Nanobody mutations against ribosomal protein uL29

The site on uL29, a large ribosomal subunit protein from the Parcubacteria group, posed a problem of mixed chemistry. Its mostly helical surface set leucines, alanines and a phenylalanine among acids and arginines, so a binder had to cover greasy patches without stranding the charges beside them.

Target sequence: MKNKELKVKTDQELELSLKEFREKLRKLNFDLAEKKLKNVGEISESRKTIARILTLFRQRAKEGQVLLRKNASEGQAILNKQHGKK

Starting nanobody: QVQLQESGGGLVQPGGSLRLSCAASGRTISGSYASWFRQAPGKEREFVAVAYSSDAITFYADSVQGRFTVSRDDAKNTVYLQMNSLKPEDTAVYYCAITEQYSPDSYNVYWGQGTQVTVSS

The predicted pose of the binder on its target:
């Protein structure tokens, strides 16, 4: 799944997609171990999609960390309005 | 509104372990990012760990990777930080924080009051 499709998802939708692709990857790895997997490239594509989802969660978590740091600094200054707390 | 209260801090020897808890009230924390930050004297607050919703999506600062584990029990509305192999460098006030999405590009943020962890011989 491409980054464009993933980026428009909410955190909840991303979590659902992650669960689905992790389950798909488990099935693909099981099929490979039993020598039944015709298209080994599906493992690579599923791993790429999982990595893209986790990267998005990290980026969104970092955006939250920036907000948390700004909020903590403004709290020290008693929410100084000159810094635009919104 | 979410109110957060940390507990479980204390004095521990190097190599020891502590488990921090963060009790949330006012609203459920499910569907949110639950984070731990820490602040040593004279330093800025720094990120330690974050878990989204189900504990299946976690990230750690490099300095604590492999030693600390963040988890959550959404039924108890509580976030945990298991700290193992503690070092003097881990001495800080530890803060719990919640970041929640309320629109596609907007988040609310909430802080706890902090709990002191001291790692010393």
């Amino acid at each position: 799944m491409k980054n464009k499709e993933l980026k428009v998802k909410t955190d909840q939708e991303l979590e659902l997609s992650l669960k689905e692709f992790r389950e798909k990857l488990r099935k693909l790895n099981f099929d490979l171990a039993e020598k039944k997997l015709k298209n080994v490239g599906e493992i690579s594509e599923s791993r790429k999609t999982i990595a893209r989802i986790l990267t998005l969660f990290r980026q969104r978590a970092k955006e939250g960390q920036v907000l948390l740091r700004k909020n903590a600094s403004e709290g020290q200054a008693i929410l100084n309005k000159q810094h635009g707390k919104k | 509104q979410v109110q957060l209260q940390e507990s479980g801090g204390g004095l521990v020897q190097p190599g020891g372990s502590l488990r921090l808890s963060c009790a949330a009230s006012g609203r459920t924390i499910s569907g949110s990012y639950a984070s731990w930050f820490r602040q040593a004297p004279g330093k800025e607050r720094e990120f330690v760990a974050v878990a989204y919703s189900s504990d299946a999506i976690t990230f750690y600062a490099d300095s604590v990777q492999g030693r600390f584990t963040v988890s959550r029990d959404d039924a108890k509305n509580t976030v945990y930080l298991q700290m193992n192999s503690l070092k003097p460098e881990d001495t800080a006030v530890y803060y719990c924080a919640i970041t929640e999405q309320y629109s596609p590009d907007s988040y609310n943020v909430y802080w706890g009051q902090g709990t002191q962890v001291t790692v010393s011989s």

Numbering runs sequentially along each chain, not by an antibody scheme. All structures and binding outcomes here were computed, and none was measured. Every mutation was in the nanobody, and each mutant was built on and compared with the running best, initially the starting sequence.

Y52V/A56I, in CDR2, made predicted binding much weaker. Y52 had lain against target D11, E15 and F57 and hydrogen-bonded to the Q12 backbone, while A56 had only grazed target R22. No reliable pose emerged, but valine plausibly covered too little of the ring's footprint.

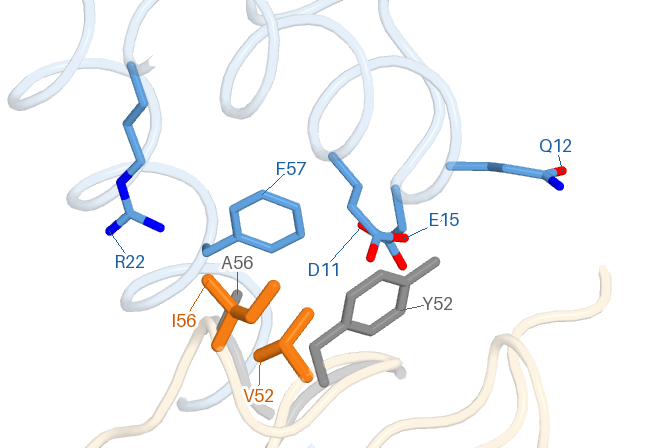
Y52V/A56I laid onto the earlier design's pose near target D11, E15, R22 and F57, with old side chains gray, new ones orange and target residues blue. Throughout, dashed lines are the polar contacts of just the one model drawn; some don't hold up in repeat predictions, and the text doesn't count them.

Y33L/S53T/S54A/I98D gave a predicted loss. In CDR1, Y33 had hydrogen-bonded to target D11 and covered F57 and A61, whereas leucine met only G64 in a shifted pose. Binder T53 reached target F57, A54 made a backbone hydrogen bond to target E15, and position 98 stayed uninvolved. Losing the polar group at 33 may have outweighed these additions.

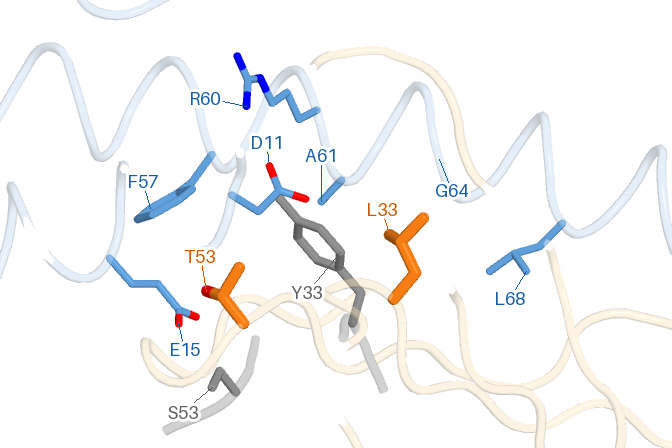
Y33L and S53T with target D11, E15, F57, A61 and G64.

A56R/I57L was expected to be a far weaker binder. Binder I57 had rested on the hydrophobic pair of target L18 and F57. The mutant could not be placed confidently, so arginine's repulsion by target R22 and leucine's different branching remained only possible causes.

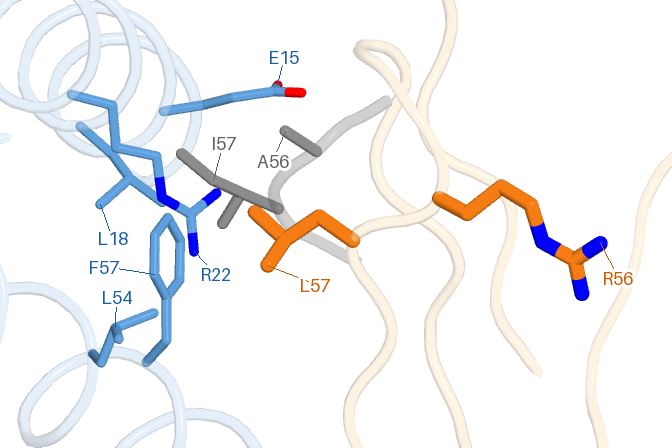
A56R and I57L with target L18, R22 and F57.

With A56S/F59H, computed binding went down sharply and the pose became uncertain. F59, in CDR2, had sat against target F57 and R58, and the smaller, more polar histidine may have suited that surface poorly.

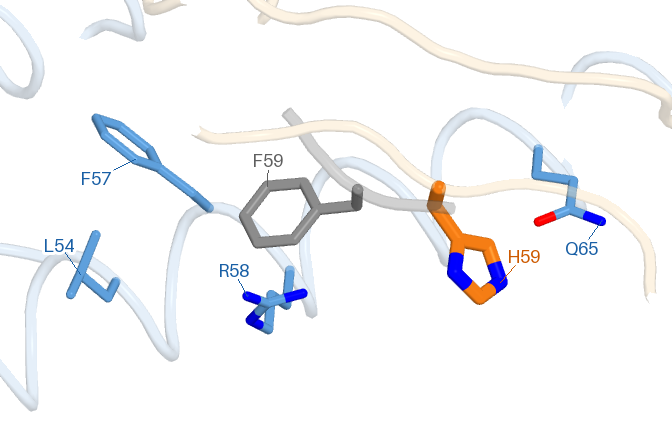
F59H with target F57 and R58.

Y52A/F59E produced a large predicted loss, with no dependable pose. Both aromatic rings that had met target F57 were removed together. Glutamate could in principle have paired with target R58, but nothing suggested that it compensated.

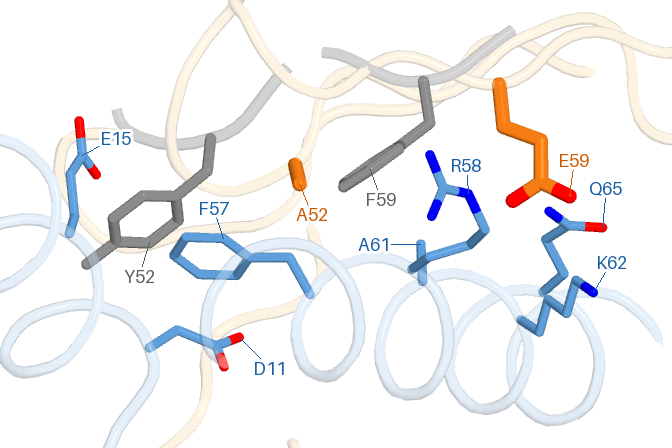
Y52A and F59E with target D11, E15, F57 and R58.

S53V/Y110R made the modelled interaction much weaker and left its geometry unresolved. S53 had only brushed target E15, and Y110 in CDR3 had no lasting contact, so the contacts did not explain the result.

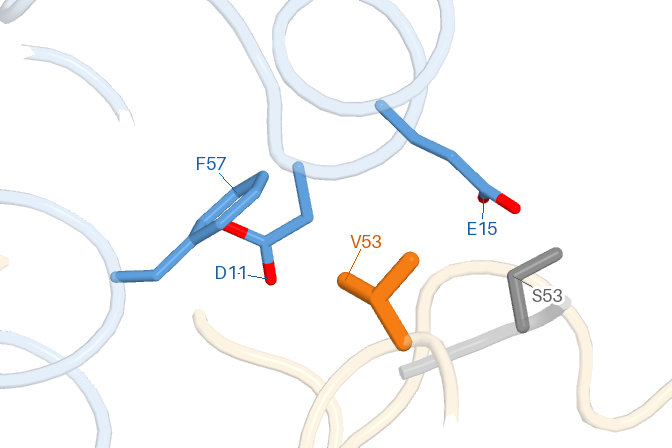
S53V with target D11, E15 and F57.

For Y52W/S54G/F59Y/Y107T, predicted binding was far weaker, and no credible pose was found. Binder S54 and Y107 had been marginal contacts. Both rings beside target F57 stayed aromatic but grew, which hinted that aromaticity alone was not enough.

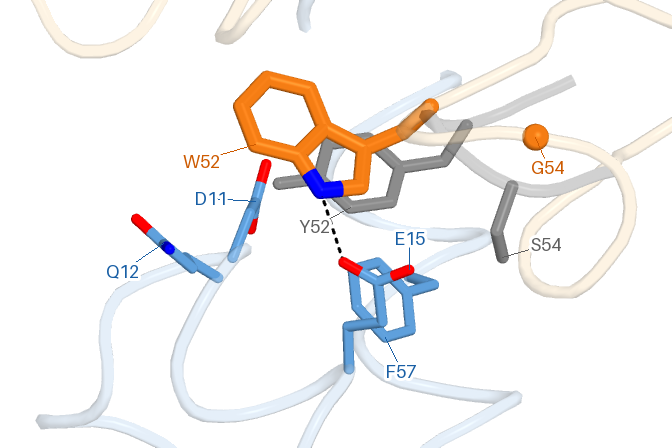
Y52W and S54G with target D11, Q12, E15 and F57.

Y52W/F59L was expected to be a weaker binder. Its placement was also uncertain. Tryptophan may have crowded the space between target D11 and F57, or leucine may have lacked the flat face that F59 had offered target F57 and R58.

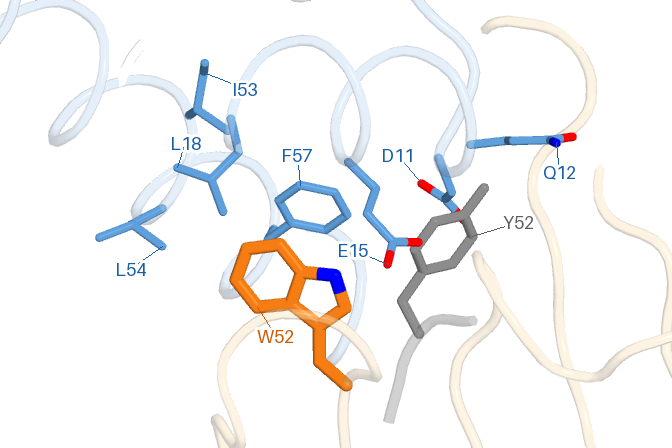
Y52W with target D11, Q12, E15 and F57.

Y33R/S53G/A56S/V109I brought a predicted gain and became the running best. R33 traded tyrosine's hydrogen bond and packing for a salt bridge with target D11, and the G53 backbone hydrogen-bonded to target E15. In CDR3, I109 kept valine's contacts with target L67, L68 and N71, while S56 made no steady contact. Binder Y52 also moved its hydrogen bonding to the backbone of target F57 and A61. Charge pairing was an attractive explanation, but no single mutation could be credited.

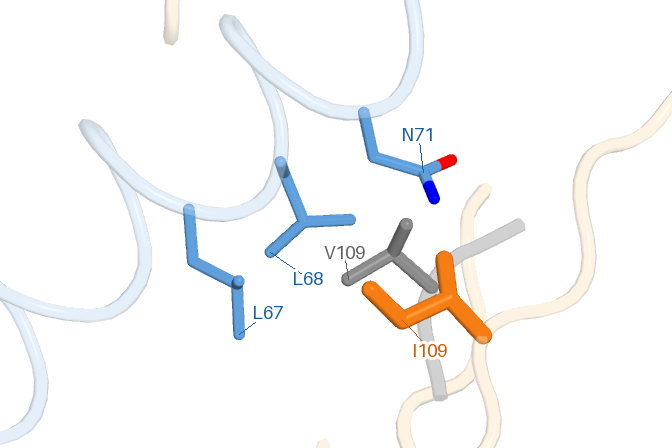
V109I with target L67, L68 and N71.

G53A/I109V sent computed binding down. A53 retained the backbone bond to target E15, but the pose shifted, and V109 left target L67, L68 and N71 to skim I78 and L79. Valine had reached the original patch in the starting design, so its shorter side chain was at most a partial explanation.

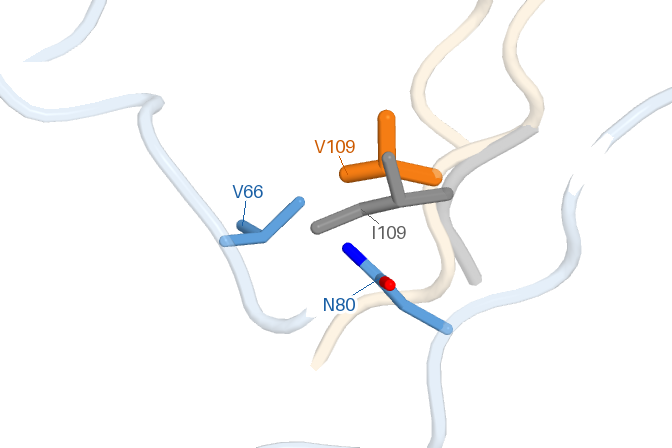
I109V, with the old binder laid onto the new pose, near target V66 and N80.

With R33W/Y52R/G53A/F59D, the modelled interaction got far weaker and no pose was trustworthy. The mutant gave up the arginine paired with target D11 and put charges in place of both rings on target F57 and A61, probably a poor match for those nonpolar residues.

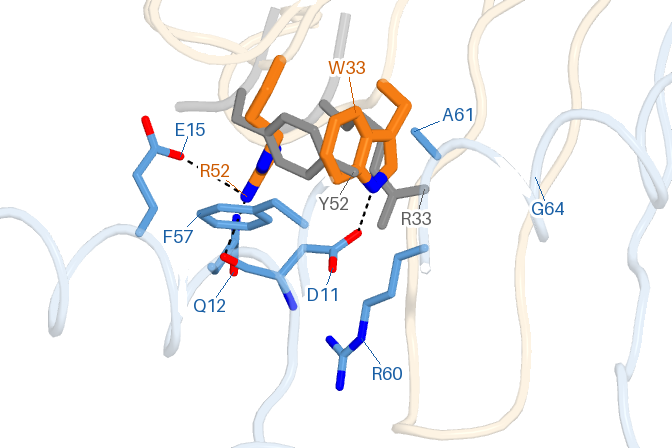
R33W and Y52R with target D11, F57, R60 and A61.

S35D/D105N made predicted binding stronger, and both mutations were carried forward. In CDR1, D35 pressed against target L68, which serine had hardly reached, while position 105 in CDR3 stayed out of steady contact. Binder R33 left target D11 to hydrogen-bond with the R60 and A61 backbone, and G53 lost its bond to target E15. Aspartate is an odd partner for leucine, so it may have acted by repositioning R33. Evidently the salt bridge was dispensable.

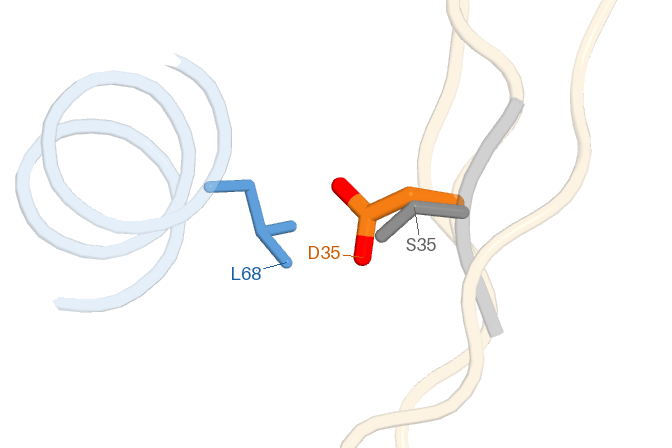
S35D with target L68.

R33Y/D35S, which restored two starting residues, caused a large predicted loss. The pose shifted, Y33 returned to target D11, F57 and A61, and S35 drew back from target L68. Arginine's bonds to the target backbone disappeared, as did binder Y52's contacts with target R60. Since N105 remained, this supported the value of R33 and D35 without separating them.

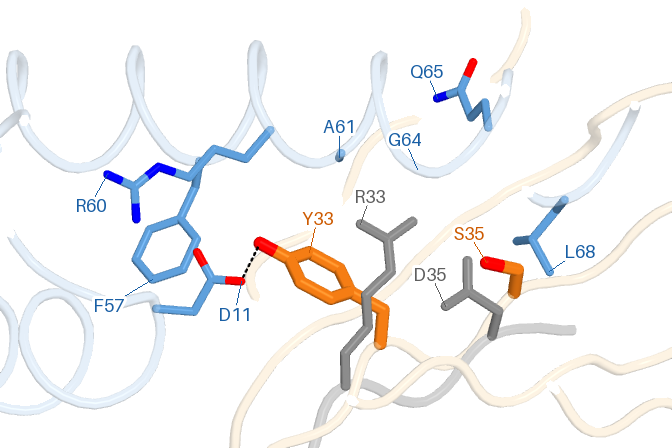
R33Y and D35S with target D11, F57, R60, A61 and L68.

G31E/D35E/F59L/Y107R was expected to be a much weaker binder, and it had no convincing pose. It added an acid near target Q12, lengthened the acid against L68, removed the ring on F57 and R58, and replaced a tyrosine on L67 with a charge. Any of these could have hurt.

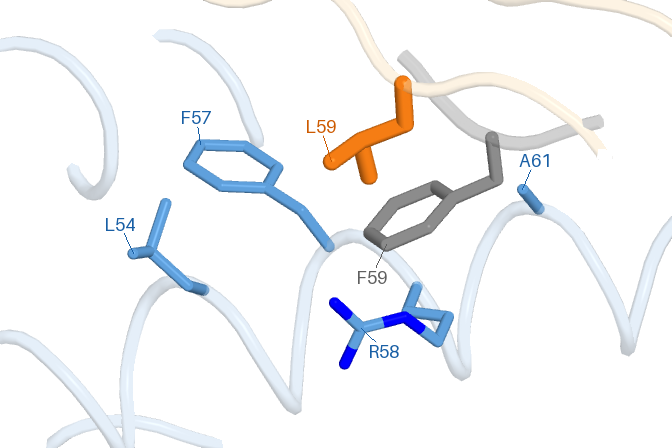
F59L with target F57, R58 and A61.

Computed binding fell steeply for D35E/G53R/P104R/Y107K. Binder D35, P104 and Y107 had touched target L68, V8 and L67 respectively, and G53 had lain near target E15. The new arrangement was unresolved, but long charged side chains seemed ill suited to the three hydrophobic partners.

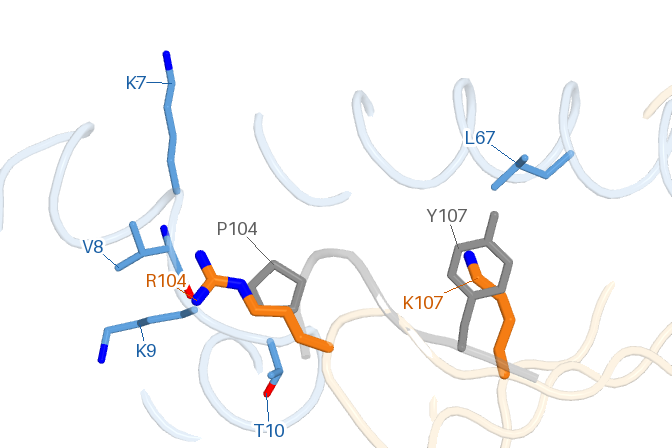
P104R and Y107K with target V8, T10 and L67.

Y52F/T99V made the modelled interaction stronger and became the running best. F52 kept the ring's contacts with target D11, F57, R60 and A61 while giving up the hydroxyl's backbone bonds. In CDR3, V99 settled onto target L68, which threonine had only grazed. A salt bridge between binder E44 and target R69 was lost. Each mutation removed a hydroxyl, so cheaper burial was a plausible reason, though their contributions were not separated.

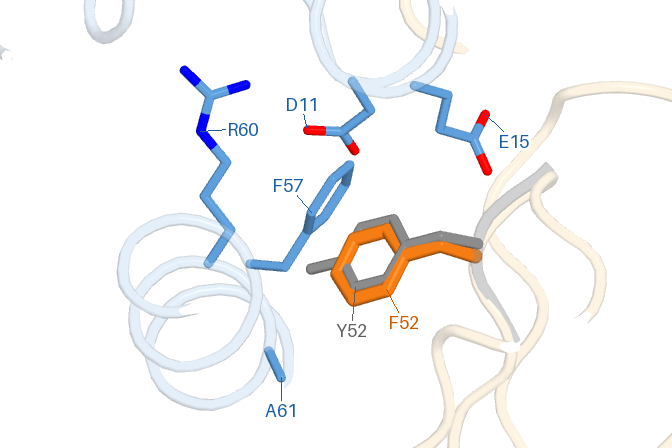
Y52F with target D11, F57, R60 and A61.

V50S/Q101F left predicted binding far weaker. Q101, in CDR3, had lain against target T10 and D11 and hydrogen-bonded to the D11 backbone. Phenylalanine, which has no polar side-chain group, made no lasting contact. S50 also lost valine's light touch on target A61, but the missing glutamine seemed the likelier cause.

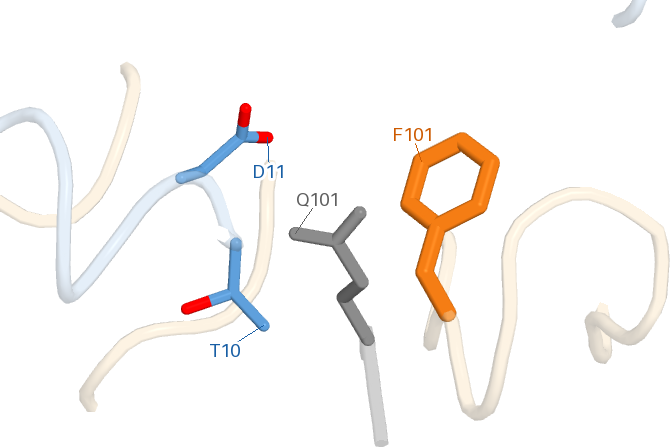
Q101F with target T10 and D11.

R33K/F59A resulted in a predicted loss. Lysine kept the charge but only brushed target D11, G64 and L68, without arginine's bonds to the R60 and A61 backbone. Binder A59 lost the ring's hold on target F57 and R58. Arginine's broad, hydrogen-bonding tip may have mattered more than charge, although the missing ring could also explain the loss.

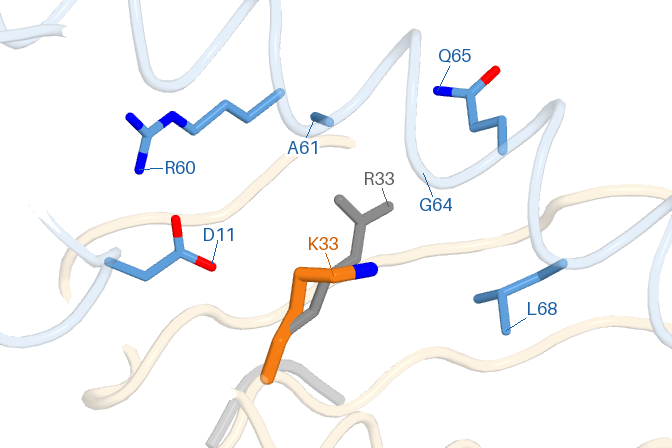
R33K with target D11, R60, A61, G64 and L68.

The best design overall carried Y33R/S35D/Y52F/S53G/A56S/T99V/D105N/V109I. It was expected to be a much stronger binder than the start, and its interface was modelled with confidence.

Final nanobody: QVQLQESGGGLVQPGGSLRLSCAASGRTISGSRADWFRQAPGKEREFVAVAFGSDSITFYADSVQGRFTVSRDDAKNTVYLQMNSLKPEDTAVYYCAIVEQYSPNSYNIYWGQGTQVTVSS

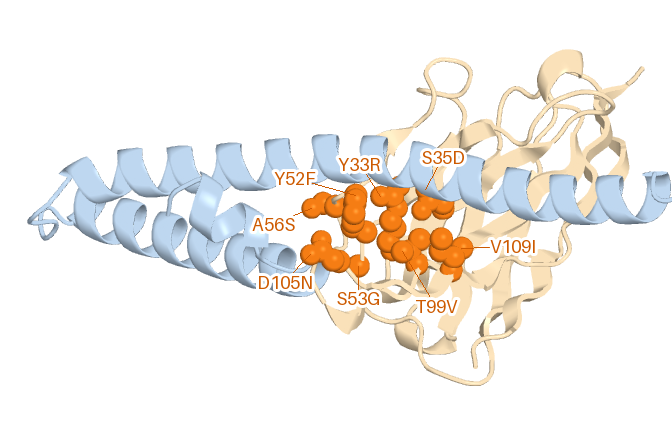
The whole final complex, with the target pale blue, the binder pale orange and side chains that differ from the start as orange spheres.

The predictions favored a binder that covered two hydrophobic patches. Around target F57 and A61, they favored phenylalanines at binder 52 and 59, with I57 reaching target L18. Around target L67 and L68, they favored the aliphatic V99 and I109, alongside the unmutated framework residues F37 and W111. The favored polar residues were R33 bonding to the backbone of target R60 and A61, accompanied by D35, and Q101 bonding to the backbone of target D11.

The predictions argued against smaller, larger or charged replacements at binder 52, any tested replacement of F59, loss of R33 or Q101, and long charged side chains facing the target's leucines. Because every mutant combined several mutations, these preferences were firmer as a pattern than at any one position.